# Lecture Notes: Reading Replacements at an Antibody–Antigen Interface

Target, a DUF4926 domain-containing protein from Cyanophyceae: MNNPQLCDVIELLVDIAVSGLRVGDCLGQCAERNRGAIVEQHSDRAYEVEFTNETGETKALVVLSPEQFMVVWQSATEAWVPITERIAAMIRVLPEERQEEVLSFARSLYQAPV

Starting binder, an antibody Fv with heavy chain (HC) and light chain (LC): VH: QVQLQESGPGLVKPSETLSLTCTVSGGSIAVRRALWGWIRQPPGKGLEWIGSISRNGFTLYNPSLKSRVTISVDTSKNQFSLKMNSMTAADTAVYYCARQPLGSYGYGGGSLRGTLDYWGQGTLVTVSS VL: QSALTQPPSVSGAPGQRVAISCTGSSANIGPGKRVHWYQQLPRTAPKLLIYGNNKRASGVPDRFSGSQSGTSASLVITGLQPEDEADYFCQSVVGFFFRLVFGTGTKVTVL

Predicted complex (target, then binder):
């Protein structure tokens, strides 16, 4: 699994508030609103991400830790991260109880007629 | 104010390698949230982005040119460079260097990401035997 | 290569309004995408004119305005002046934010 890099596109895994304004909506149904681009790396633990609104205005410029987001598009390969890897990234931040719920759901899909 | 200046030979023989350098003054090439790019313009024609580089050496290239282009950076000299192999007459163009912001605010709070906000004067490179 | 399409030329008398279209695809113009405009005076480098669809760069007169709708963008010059005679290029990115693509260019002639 590659570390986040400059120009990668990320998706938030947690809600972020800047000066009382909510940056993302991790419980919402529009994943695109939770996406931003890495525009600077301060360290392996600190990535600066720009979020823009629908009109291209900067909504927020936020320093995030790797646990707060997942990479969804990699600049080095110019490709979407495979959906299985994105699902795994989401699961890693869940408590074990919730991970068990995801596993149970996945088993139900696996056993269901195609 | 940041200024960029291209330097290098104006004439290149077919099949040889073009080598250009861009010198940045009035600011540091190591500034945060920026890329440094190369763009070309054949005489009387449009603009084509060649590629860009970060202060730490991360590169992005135009896929149509990637196989023969190398961009490098030397922050100690405040310079970045372009090498392009296997030059042909179709590569005759004015070559520009430019700054490509990644996340700077512009006037009115808009993002400058994806723009080229400072350009060099350009240098004509002719490919001729 | 995916270029943005512009008319080759437009013209107008001093004081008139001219508009320059820039047509692309949903991959480079549309929701979440941004179009920028450059002015290139004769024998000079391009200069950033409009960014983020509709924001003027430093020192750009308010007679220049930009807009975006669907997979097209437009640059409008009102009160056309002789010094506006130049080539104009739109520009966006392919994919997310990183490969820059330019329009085919439009020569504005002031009659």
């Amino acid at each position: 699994m590659n570390n986040p890099q400059l120009c990668d596109v990320i998706e938030l895994l947690v809600d972020i508030a800047v000066s009382g304004l909510r940056v993302g909506d991790c419980l919402g149904q529009c994943a695109e609103r939770n996406r931003g681009a890495i525009v600077e790396q301060h360290s392996d633990r600190a990535y600066e991400v720009e979020f823009t609104n629908e009109t291209g205005e900067t909504k927020a410029l936020v320093v995030l830790s790797p646990e707060q987001f997942m990479v969804v598009w990699q600049s080095a390969t110019e490709a979407w991260v495979p959906i299985t890897e994105r699902i795994a990234a989401m699961i890693r931040v869940l408590p074990e109880e919730r991970q068990e719920e995801v596993l149970s759901f996945a088993r139900s899909l696996y056993q269901a007629p195609v | 104010q940041v200024q960029l200046q291209e330097s290098g030979p104006g004439l290149v023989k077919p099949s040889e390698t073009l080598s250009l350098t861009c010198t940045v003054s009035g600011g540091s090439i190591a500034v945060r949230r920026a890329l440094w790019g190369w763009i070309r313009q054949p005489p009387g024609k449009g603009l084509e982005w060649i590629g860009s580089i970060s202060r730490n050496g991360f590169t992005l290239y135009n896929p149509s040119l990637k196989s023969r282009v190398t961009i490098s950076v030397d922050t100690s000299k405040n310079q970045f460079s372009l090498k392009m192999n296997s030059m042909t007459a179709a590569d005759t163009a004015v070559y520009y260097c430019a700054r490509q912001p990644l996340g700077s605010y512009g006037y009115g709070g808009g993002s400058l990401r994806g723009t080229l906000d400072y350009w060099g004067q350009g240098t004509l490179v002719t490919v001729s035997s | 290569q995916s270029a943005l399409t512009q008319p080759p030329s437009v013209s107008g008398a001093p004081g008139q309004r001219v508009a320059i279209s820039c047509t692309g695809s949903s991959a480079n113009i549309g929701p979440g995408k941004r179009v920028h405009w450059y002015q290139q005076l004769p024998r000079t480098a391009p200069k950033l004119l409009i960014y983020g669809n509709n924001k003027r760069a430093s020192g750009v007169p308010d007679r220049f305005s930009g807009s975006q709708s669907g997979t097209s963008a437009s640059l409008v010059i009102t009160g056309l002046q002789p010094e506006d005679e130049a080539d104009y290029f739109c520009q966006s990115v392919v994919g997310f934010f990183f490969r820059l693509v330019f329009g085919t260019g439009t020569k504005v002639t002031v009659l």

The target site mixes two characters. Leu6, Cys7, Val9, Ala37, Val39, Trp73 and Trp80 form a largely apolar strand surface, while Glu40, Glu48, Glu50, Glu54, Glu57 and Glu78 supply negative charge. At the start, HC Arg33, Arg55 and Arg113 and LC Lys55 and Arg99 form salt bridges with target glutamates, and HC Leu102 and LC Phe96, Phe97 and Phe98 cover apolar residues.

Everything below, structures and outcomes alike, is computed from predicted models of the interface; nothing has been measured. Each step is compared with the parent, the best design so far. Residues are numbered sequentially along each chain.

## Step 1. HC Phe58→Lys, LC Arg34→Phe

HC Phe58, in CDR-H2, packs on target Leu6. LC Arg34, in CDR-L1, packs on Thr55 and Gly56, and its side chain hydrogen-bonds to the backbone of Asn53, Glu54 and Thr55.

The pair ranks better and becomes the parent. HC Lys58 keeps Leu6 and adds a hydrogen bond to Gln5, while LC Phe34 packs on Glu54, Thr55 and Gly56. Nearby, LC Lys55 gives up its salt bridge with Glu57 for a hydrogen bond to the backbone of Thr55. Lysine probably helps by pairing a polar end with Gln5, but the two replacements share the credit.

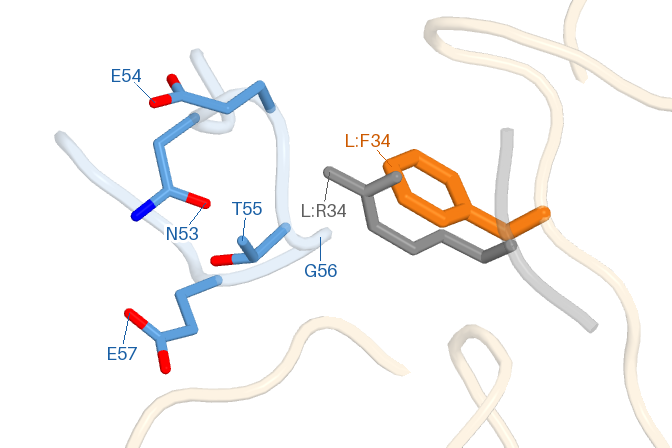
LC Arg34→Phe near target Asn53, Glu54, Thr55, Gly56 and Glu57, with the old side chain gray, the new one orange and the target blue. In every panel, a dashed line is a polar contact in that particular model; the text goes by what most predictions agree on, which may be fewer bonds.

## Step 2. HC Arg32→Glu, HC Tyr105→Arg, HC Ser111→Thr, LC Phe96→Pro

HC Arg32 (CDR-H1) packs on Glu40 and His42. In CDR-H3, Tyr105 packs on Thr58, and Ser111 hydrogen-bonds to Glu50 and pairs backbone to backbone with Gly56. LC Phe96 (CDR-L3) packs on Val9, Trp73 and Trp80.

Predicted affinity is much lower, so the parent stays. HC Glu32 loses steady contact, plausibly because its negative charge faces Glu40. HC Arg105 makes only slight contact with Thr58, whereas HC Thr111 and LC Pro96 keep their predecessors' contacts. Neighboring HC Arg33 also loses its backbone hydrogen bond to Glu40.

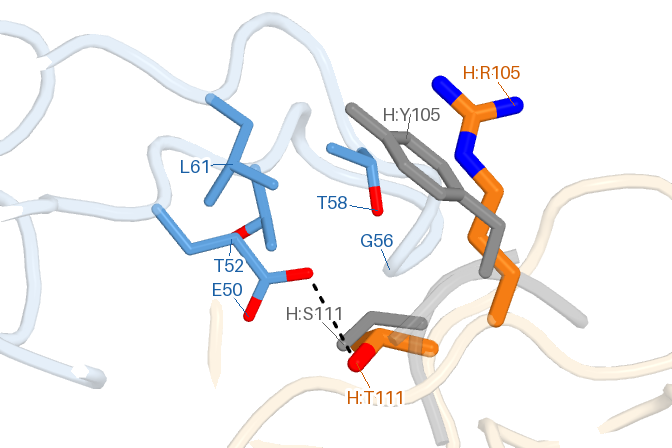
HC Ser111→Thr and HC Tyr105→Arg near target Glu50, Thr52, Gly56, Thr58 and Leu61.

## Step 3. HC Arg32→His, HC Arg113→Asn

HC Arg32 still lies against Glu40 and His42. HC Arg113, in CDR-H3, packs on Ala37 and forms a salt bridge with Glu50.

This pair is predicted to weaken binding severely, and the parent is kept. The model does not place the new side chains reliably, so no new contacts can be read. One likely factor is that uncharged asparagine cannot replace the salt bridge to Glu50.

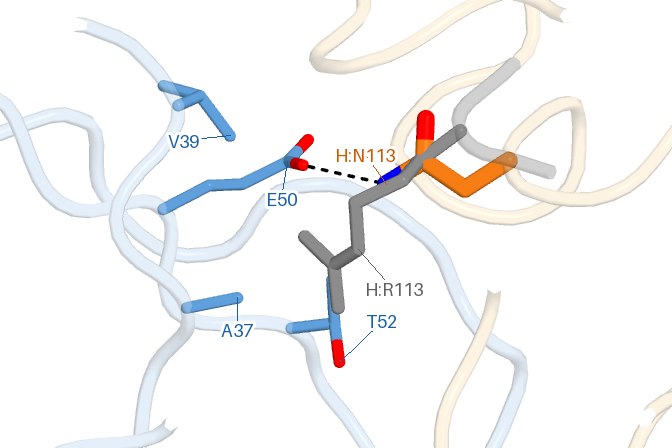
HC Arg113→Asn near target Ala37, Val39, Glu50 and Thr52.

## Step 4. HC Ser54→Val, HC Tyr105→Leu, HC Gly109→Asn, LC Lys55→His

HC Ser54 (CDR-H2) grazes Leu6, and HC Tyr105 packs on Thr58. HC Gly109 pairs backbone to backbone with Thr58. LC Lys55 (CDR-L2) hydrogen-bonds to the backbone of Thr55.

The set is predicted to be strongly deleterious and is dropped. HC Val54 now packs on Leu6 and HC Asn109 keeps the backbone pairing, but HC Leu105 has no steady contact and LC His55 only brushes Thr55 and Glu57. Histidine is shorter than lysine, which may explain the lost hydrogen bond.

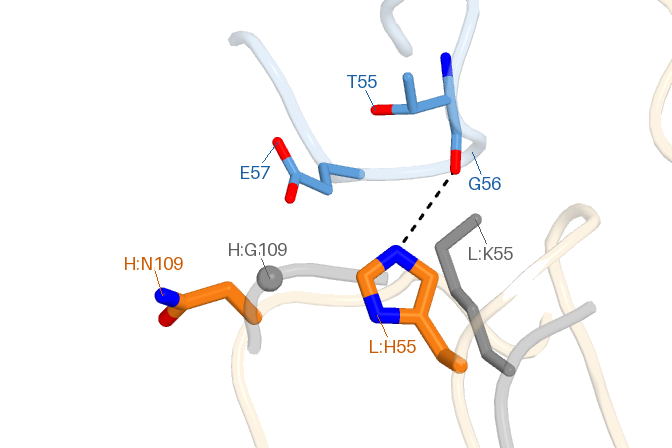
LC Lys55→His and HC Gly109→Asn near target Thr55, Gly56 and Glu57.

## Step 5. HC Leu60→Phe, LC Phe97→Tyr

HC Leu60, in CDR-H2, has marginal contact with Cys7. LC Phe97, in CDR-L3, packs on Cys7 and Ala37.

Predicted binding is improved, and both replacements enter the parent. HC Phe60 packs on Leu6 and Cys7; LC Tyr97 keeps Ala37 but not Cys7. The larger aromatic ring at HC 60 probably covers more apolar surface, though the pair was not separated.

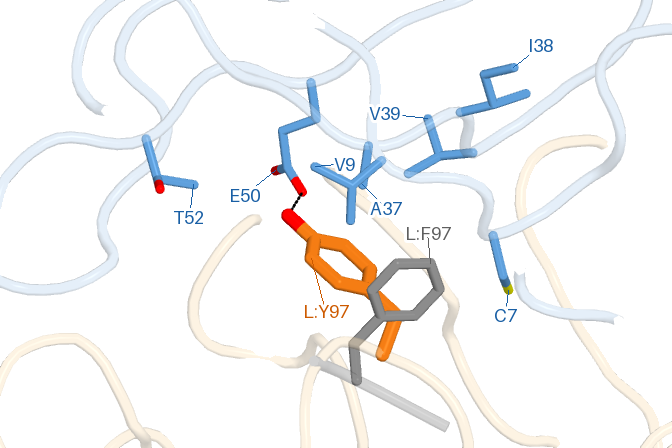
LC Phe97→Tyr near target Cys7, Val9, Ala37, Ile38, Val39, Glu50 and Thr52.

## Step 6. HC Arg32→Ser, HC Ser111→His

HC Arg32 packs on Glu40 and His42. HC Ser111 no longer has a steady target contact in this parent.

The pair ranks far worse and is not carried forward. Neither new side chain is placed with confidence, and the contacts do not explain the size of the drop.

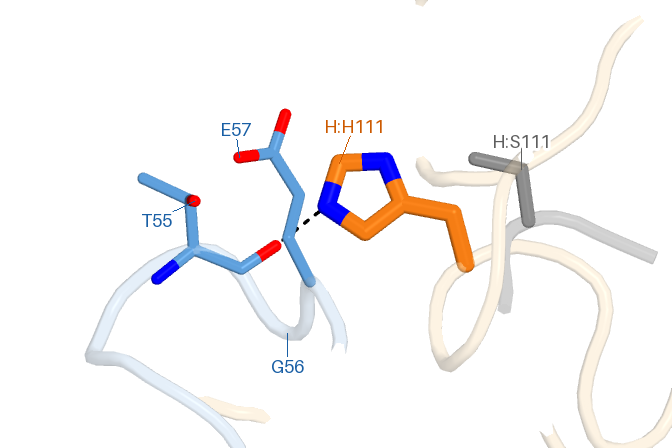
HC Ser111→His near target Thr55, Gly56 and Glu57.

## Step 7. HC Ser104→Asp, HC Gly110→Val, LC Phe34→Asp, LC Phe96→His

HC Ser104 packs on Thr58, and its backbone hydrogen-bonds to Glu50. HC Gly110 has no steady contact. LC Phe34 packs on Gly56 and Glu57, and LC Phe96 on Val9, Trp73 and Trp80.

Predicted affinity is lower, and the parent remains. Both aspartates make only slight contacts, HC Val110 makes none that is steady, and LC His96 loses Trp80. Adding two negative charges near target glutamates is a likely handicap.

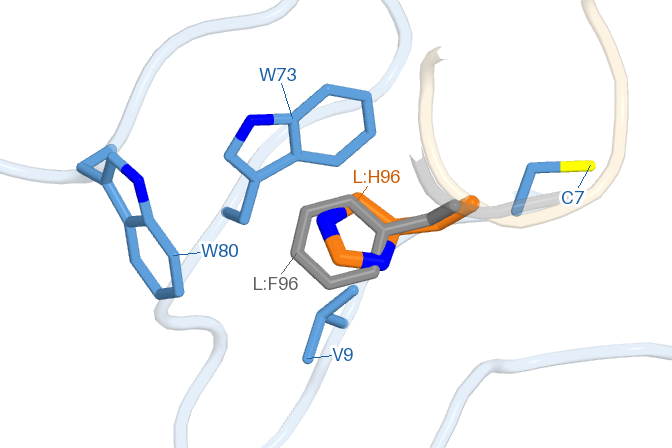
LC Phe96→His near target Cys7, Val9, Trp73 and Trp80.

## Step 8. HC Leu102→Tyr, HC Ser104→Thr, LC Pro31→Lys, LC Arg99→Lys

HC Leu102, in CDR-H3, packs on Leu6, Cys7 and Val39. HC Ser104 contacts Glu50 and Thr58 as before, LC Pro31 grazes Glu54, and LC Arg99 forms a salt bridge with Glu78.

Predicted binding is sharply reduced, so all four are discarded. No new side chain has a dependable position. Tyrosine brings bulk and a polar group to an apolar patch, a possible cause among several.

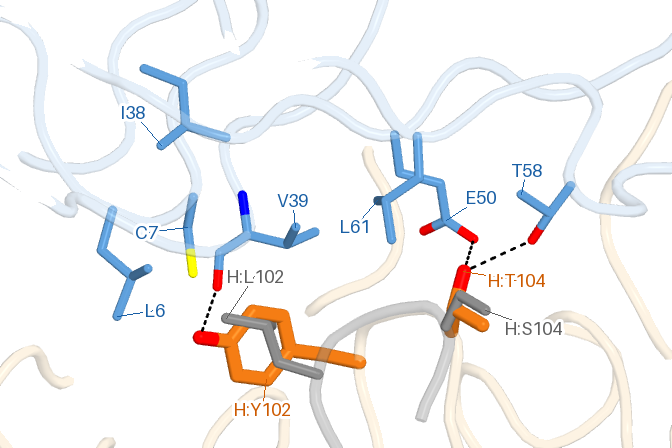
HC Leu102→Tyr and HC Ser104→Thr near target Leu6, Cys7, Ile38, Val39, Glu50, Thr58 and Leu61.

## Step 9. HC Arg32→Glu, HC Leu102→Phe, LC Phe34→Leu, LC Tyr97→Phe

HC Arg32 sits against Glu40 and His42, and HC Leu102 against Leu6, Cys7 and Val39. LC Phe34 packs on Gly56 and Glu57, and LC Tyr97 on Ala37.

The combination ranks far worse, leaving the parent unchanged. Again the new side chains are not reliably placed. Glutamate beside Glu40 is an unfavorable match of charge, but the other three changes cannot be cleared.

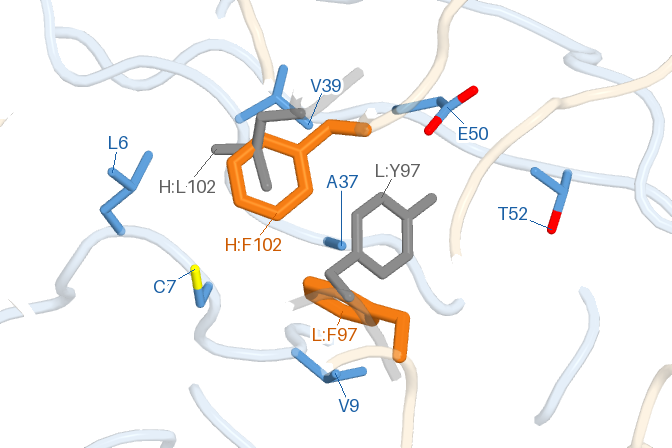
HC Leu102→Phe and LC Tyr97→Phe near target Leu6, Cys7, Val9, Ala37, Val39, Glu50 and Thr52.

## Step 10. HC Arg32→Ser, HC Ala34→Ile, HC Tyr105→Gly, HC Ser111→His

HC Arg32 packs on Glu40 and His42. HC Ala34, Tyr105 and Ser111 have no steady target contact.

The set is predicted to strengthen binding, and all four become part of the parent. HC Ser32 keeps Glu40, HC His111 packs on Glu57, HC Gly105 just touches Leu61, and HC Ile34 stays without steady contact. Ser32 and His111 ranked far worse as a pair in Step 6, so context seems to matter; the contacts do not show whether Ile34, Gly105 or both make the difference.

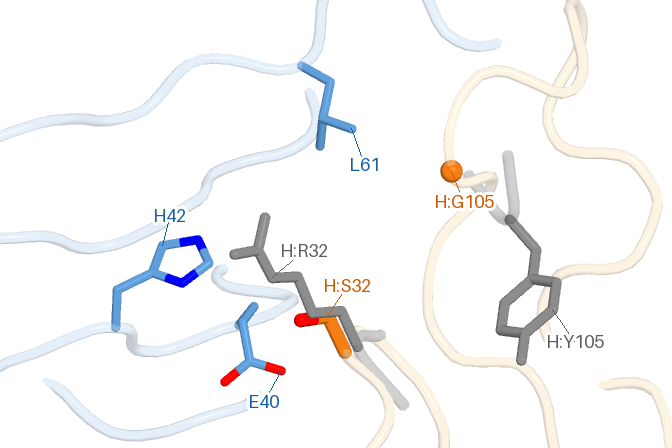
HC Arg32→Ser and HC Tyr105→Gly near target Glu40, His42 and Leu61.

## Step 11. HC Ser54→Thr, HC Arg55→Asn, HC Arg113→Thr, LC Pro31→Ala

HC Arg55 (CDR-H2) forms a salt bridge with Glu40. HC Arg113 forms one with Glu50, and its side chain also hydrogen-bonds to Thr58 and the backbone of Gly56. HC Ser54 and LC Pro31 only graze Leu6 and Glu54.

These replacements are predicted to be highly deleterious, and none is kept. The new side chains lack trustworthy positions. Neither asparagine nor threonine carries the charge needed for the two salt bridges, a probable reason for the loss.

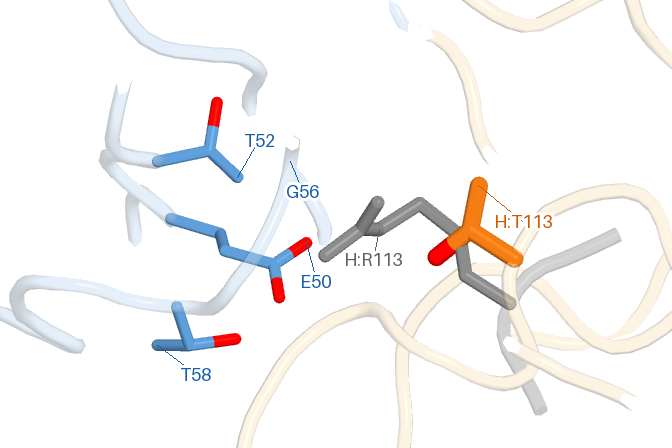
HC Arg113→Thr near target Glu50, Thr52, Gly56 and Thr58.

## Step 12. HC Ser32→Val, HC Leu102→Gly

HC Ser32 packs on Glu40; HC Leu102 packs on Leu6, Cys7 and Val39.

Predicted affinity falls far below the parent's, and the parent stands. HC Val32 still packs on Glu40, but HC Gly102 barely reaches Val39. Glycine has no side chain to cover the apolar patch, which probably contributes.

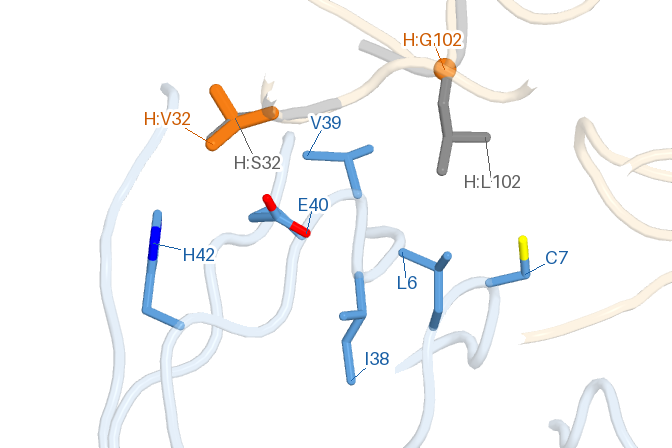
HC Leu102→Gly and HC Ser32→Val near target Leu6, Cys7, Ile38, Val39, Glu40 and His42.

## Step 13. HC Ser32→Asn, HC Leu102→Ile, LC Phe96→His, LC Phe98→Leu

HC Ser32 and Leu102 contact the target as in the previous step. LC Phe96 packs on Val9, Trp73 and Trp80, and LC Phe98 on Cys7, Trp73, Ser75 and Glu78.

The group ranks worse and is set aside. HC Asn32 keeps Glu40 and LC Leu98 keeps all its contacts, but HC Ile102 loses Cys7 and LC His96 loses Trp80. Histidine is smaller and more polar than phenylalanine, a plausible disadvantage between tryptophans.

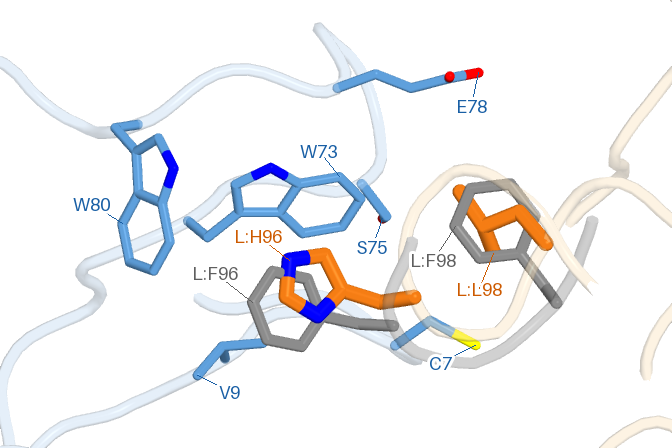
LC Phe98→Leu and LC Phe96→His near target Cys7, Val9, Trp73, Ser75, Glu78 and Trp80.

## Step 14. HC Phe60→Asn, HC Gly109→Asn

HC Phe60 packs on Leu6 and Cys7, and HC Gly109 pairs backbone to backbone with Thr58.

Binding is predicted to weaken greatly, and the parent is retained. HC Asn60 only grazes Cys7, HC Asn109 loses its steady contact, and neighboring HC Lys58 loses Gln5. Small, polar asparagine is likely a poor cover for Leu6 and Cys7.

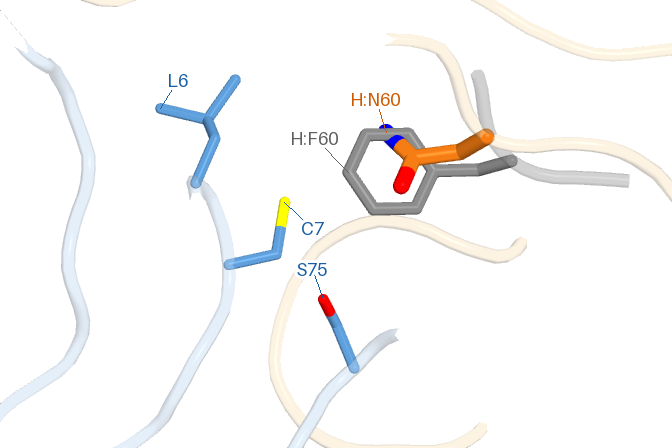
HC Phe60→Asn near target Leu6, Cys7 and Ser75.

## Step 15. HC Ser32→Asn, HC Gly105→Ile

HC Ser32 packs on Glu40, while HC Gly105 has slight contact with Leu61.

The pair is predicted to be neutral, about level with the parent, which is kept. HC Asn32 still packs on Glu40, and HC Ile105 has no steady contact. Serine and asparagine are both small, polar and uncharged, which fits the similar result.

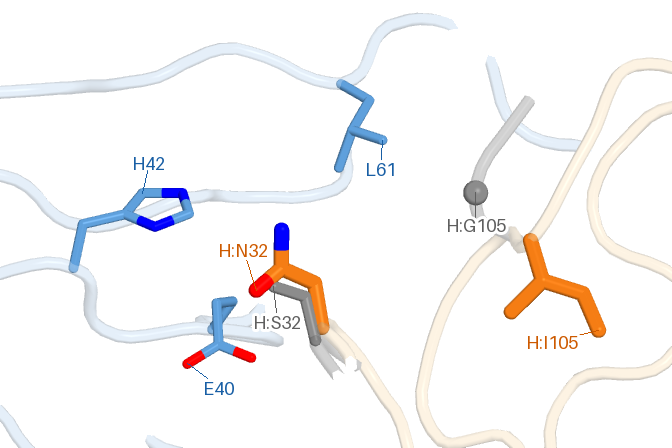
HC Ser32→Asn and HC Gly105→Ile near target Glu40, His42 and Leu61.

## Step 16. HC Leu35→Val, LC Phe98→Asn

HC Leu35 (CDR-H1) grazes Leu6. LC Phe98 packs on Cys7, Trp73, Ser75 and Glu78.

Predicted binding is reduced, and the parent is unchanged. HC Val35 touches Leu6 as lightly as before. LC Asn98 gains a hydrogen bond to Glu78 but loses Cys7 and Trp73, so the lost aromatic cover probably outweighs the new polar contact.

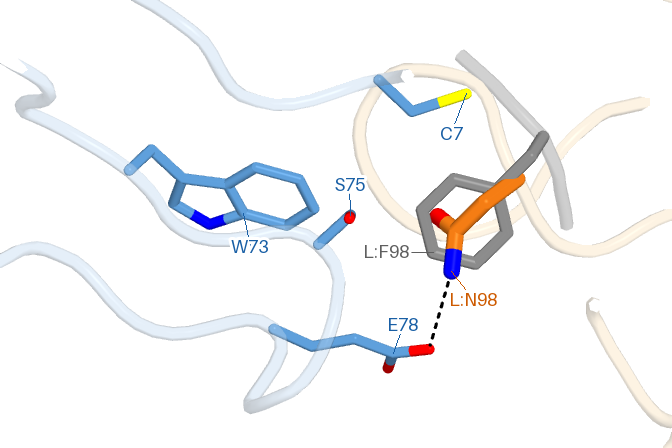
LC Phe98→Asn near target Cys7, Trp73, Ser75 and Glu78.

## The Best Design and What the Target Wants

The overall best is the design from Step 10. It ranks far better than the start, with moderate confidence in its predicted interface.

Final binder: VH: QVQLQESGPGLVKPSETLSLTCTVSGGSIAVSRILWGWIRQPPGKGLEWIGSISRNGKTFYNPSLKSRVTISVDTSKNQFSLKMNSMTAADTAVYYCARQPLGSGGYGGGHLRGTLDYWGQGTLVTVSS VL: QSALTQPPSVSGAPGQRVAISCTGSSANIGPGKFVHWYQQLPRTAPKLLIYGNNKRASGVPDRFSGSQSGTSASLVITGLQPEDEADYFCQSVVGFYFRLVFGTGTKVTVL

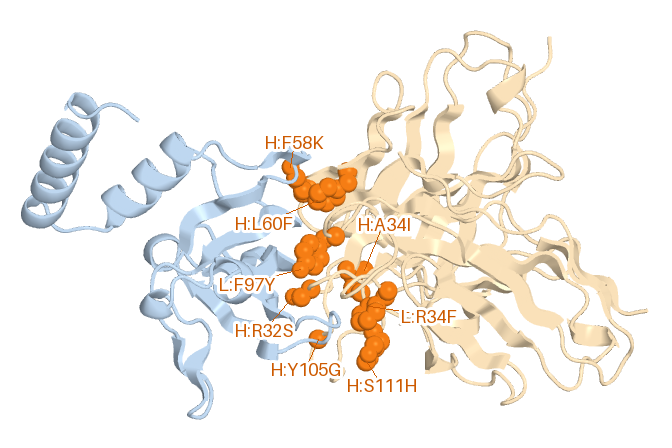
The whole final complex, with the target pale blue, the binder pale orange and the side chains that differ from the start as orange spheres.

The predictions favor apolar cover over the strand surface: leucine at HC 102, phenylalanine at HC 60, and phenylalanine at LC 96 and LC 98. Every tested departure from these final residues ranks worse or far worse, always alongside other changes. LC Tyr97 adds contact with Ala37.

Around this patch, the models favor positive charge facing the glutamates: HC Arg33 toward Glu48, HC Arg55 toward Glu40, HC Arg113 toward Glu50 and LC Arg99 toward Glu78. Arg33 was never replaced. Both uncharged substitutes at HC 113 accompany large losses, as does the one at HC 55. Even lysine at LC 99 belongs to a losing set, so arginine is the safer choice there.

At the edges, HC Lys58 suits Gln5 and Leu6, and LC Phe34 suits the loop around Gly56. HC 32 accepts serine or asparagine in the final setting, while glutamate appears only in sets that rank far worse. Glycine at HC 109 also looks worth keeping, since both sets with asparagine there lose badly.

The predictions therefore advise against adding negative charge near the glutamates, and against polar or undersized side chains on the apolar patch. Because the replacements came in groups, these remain working hypotheses, best tested one change at a time.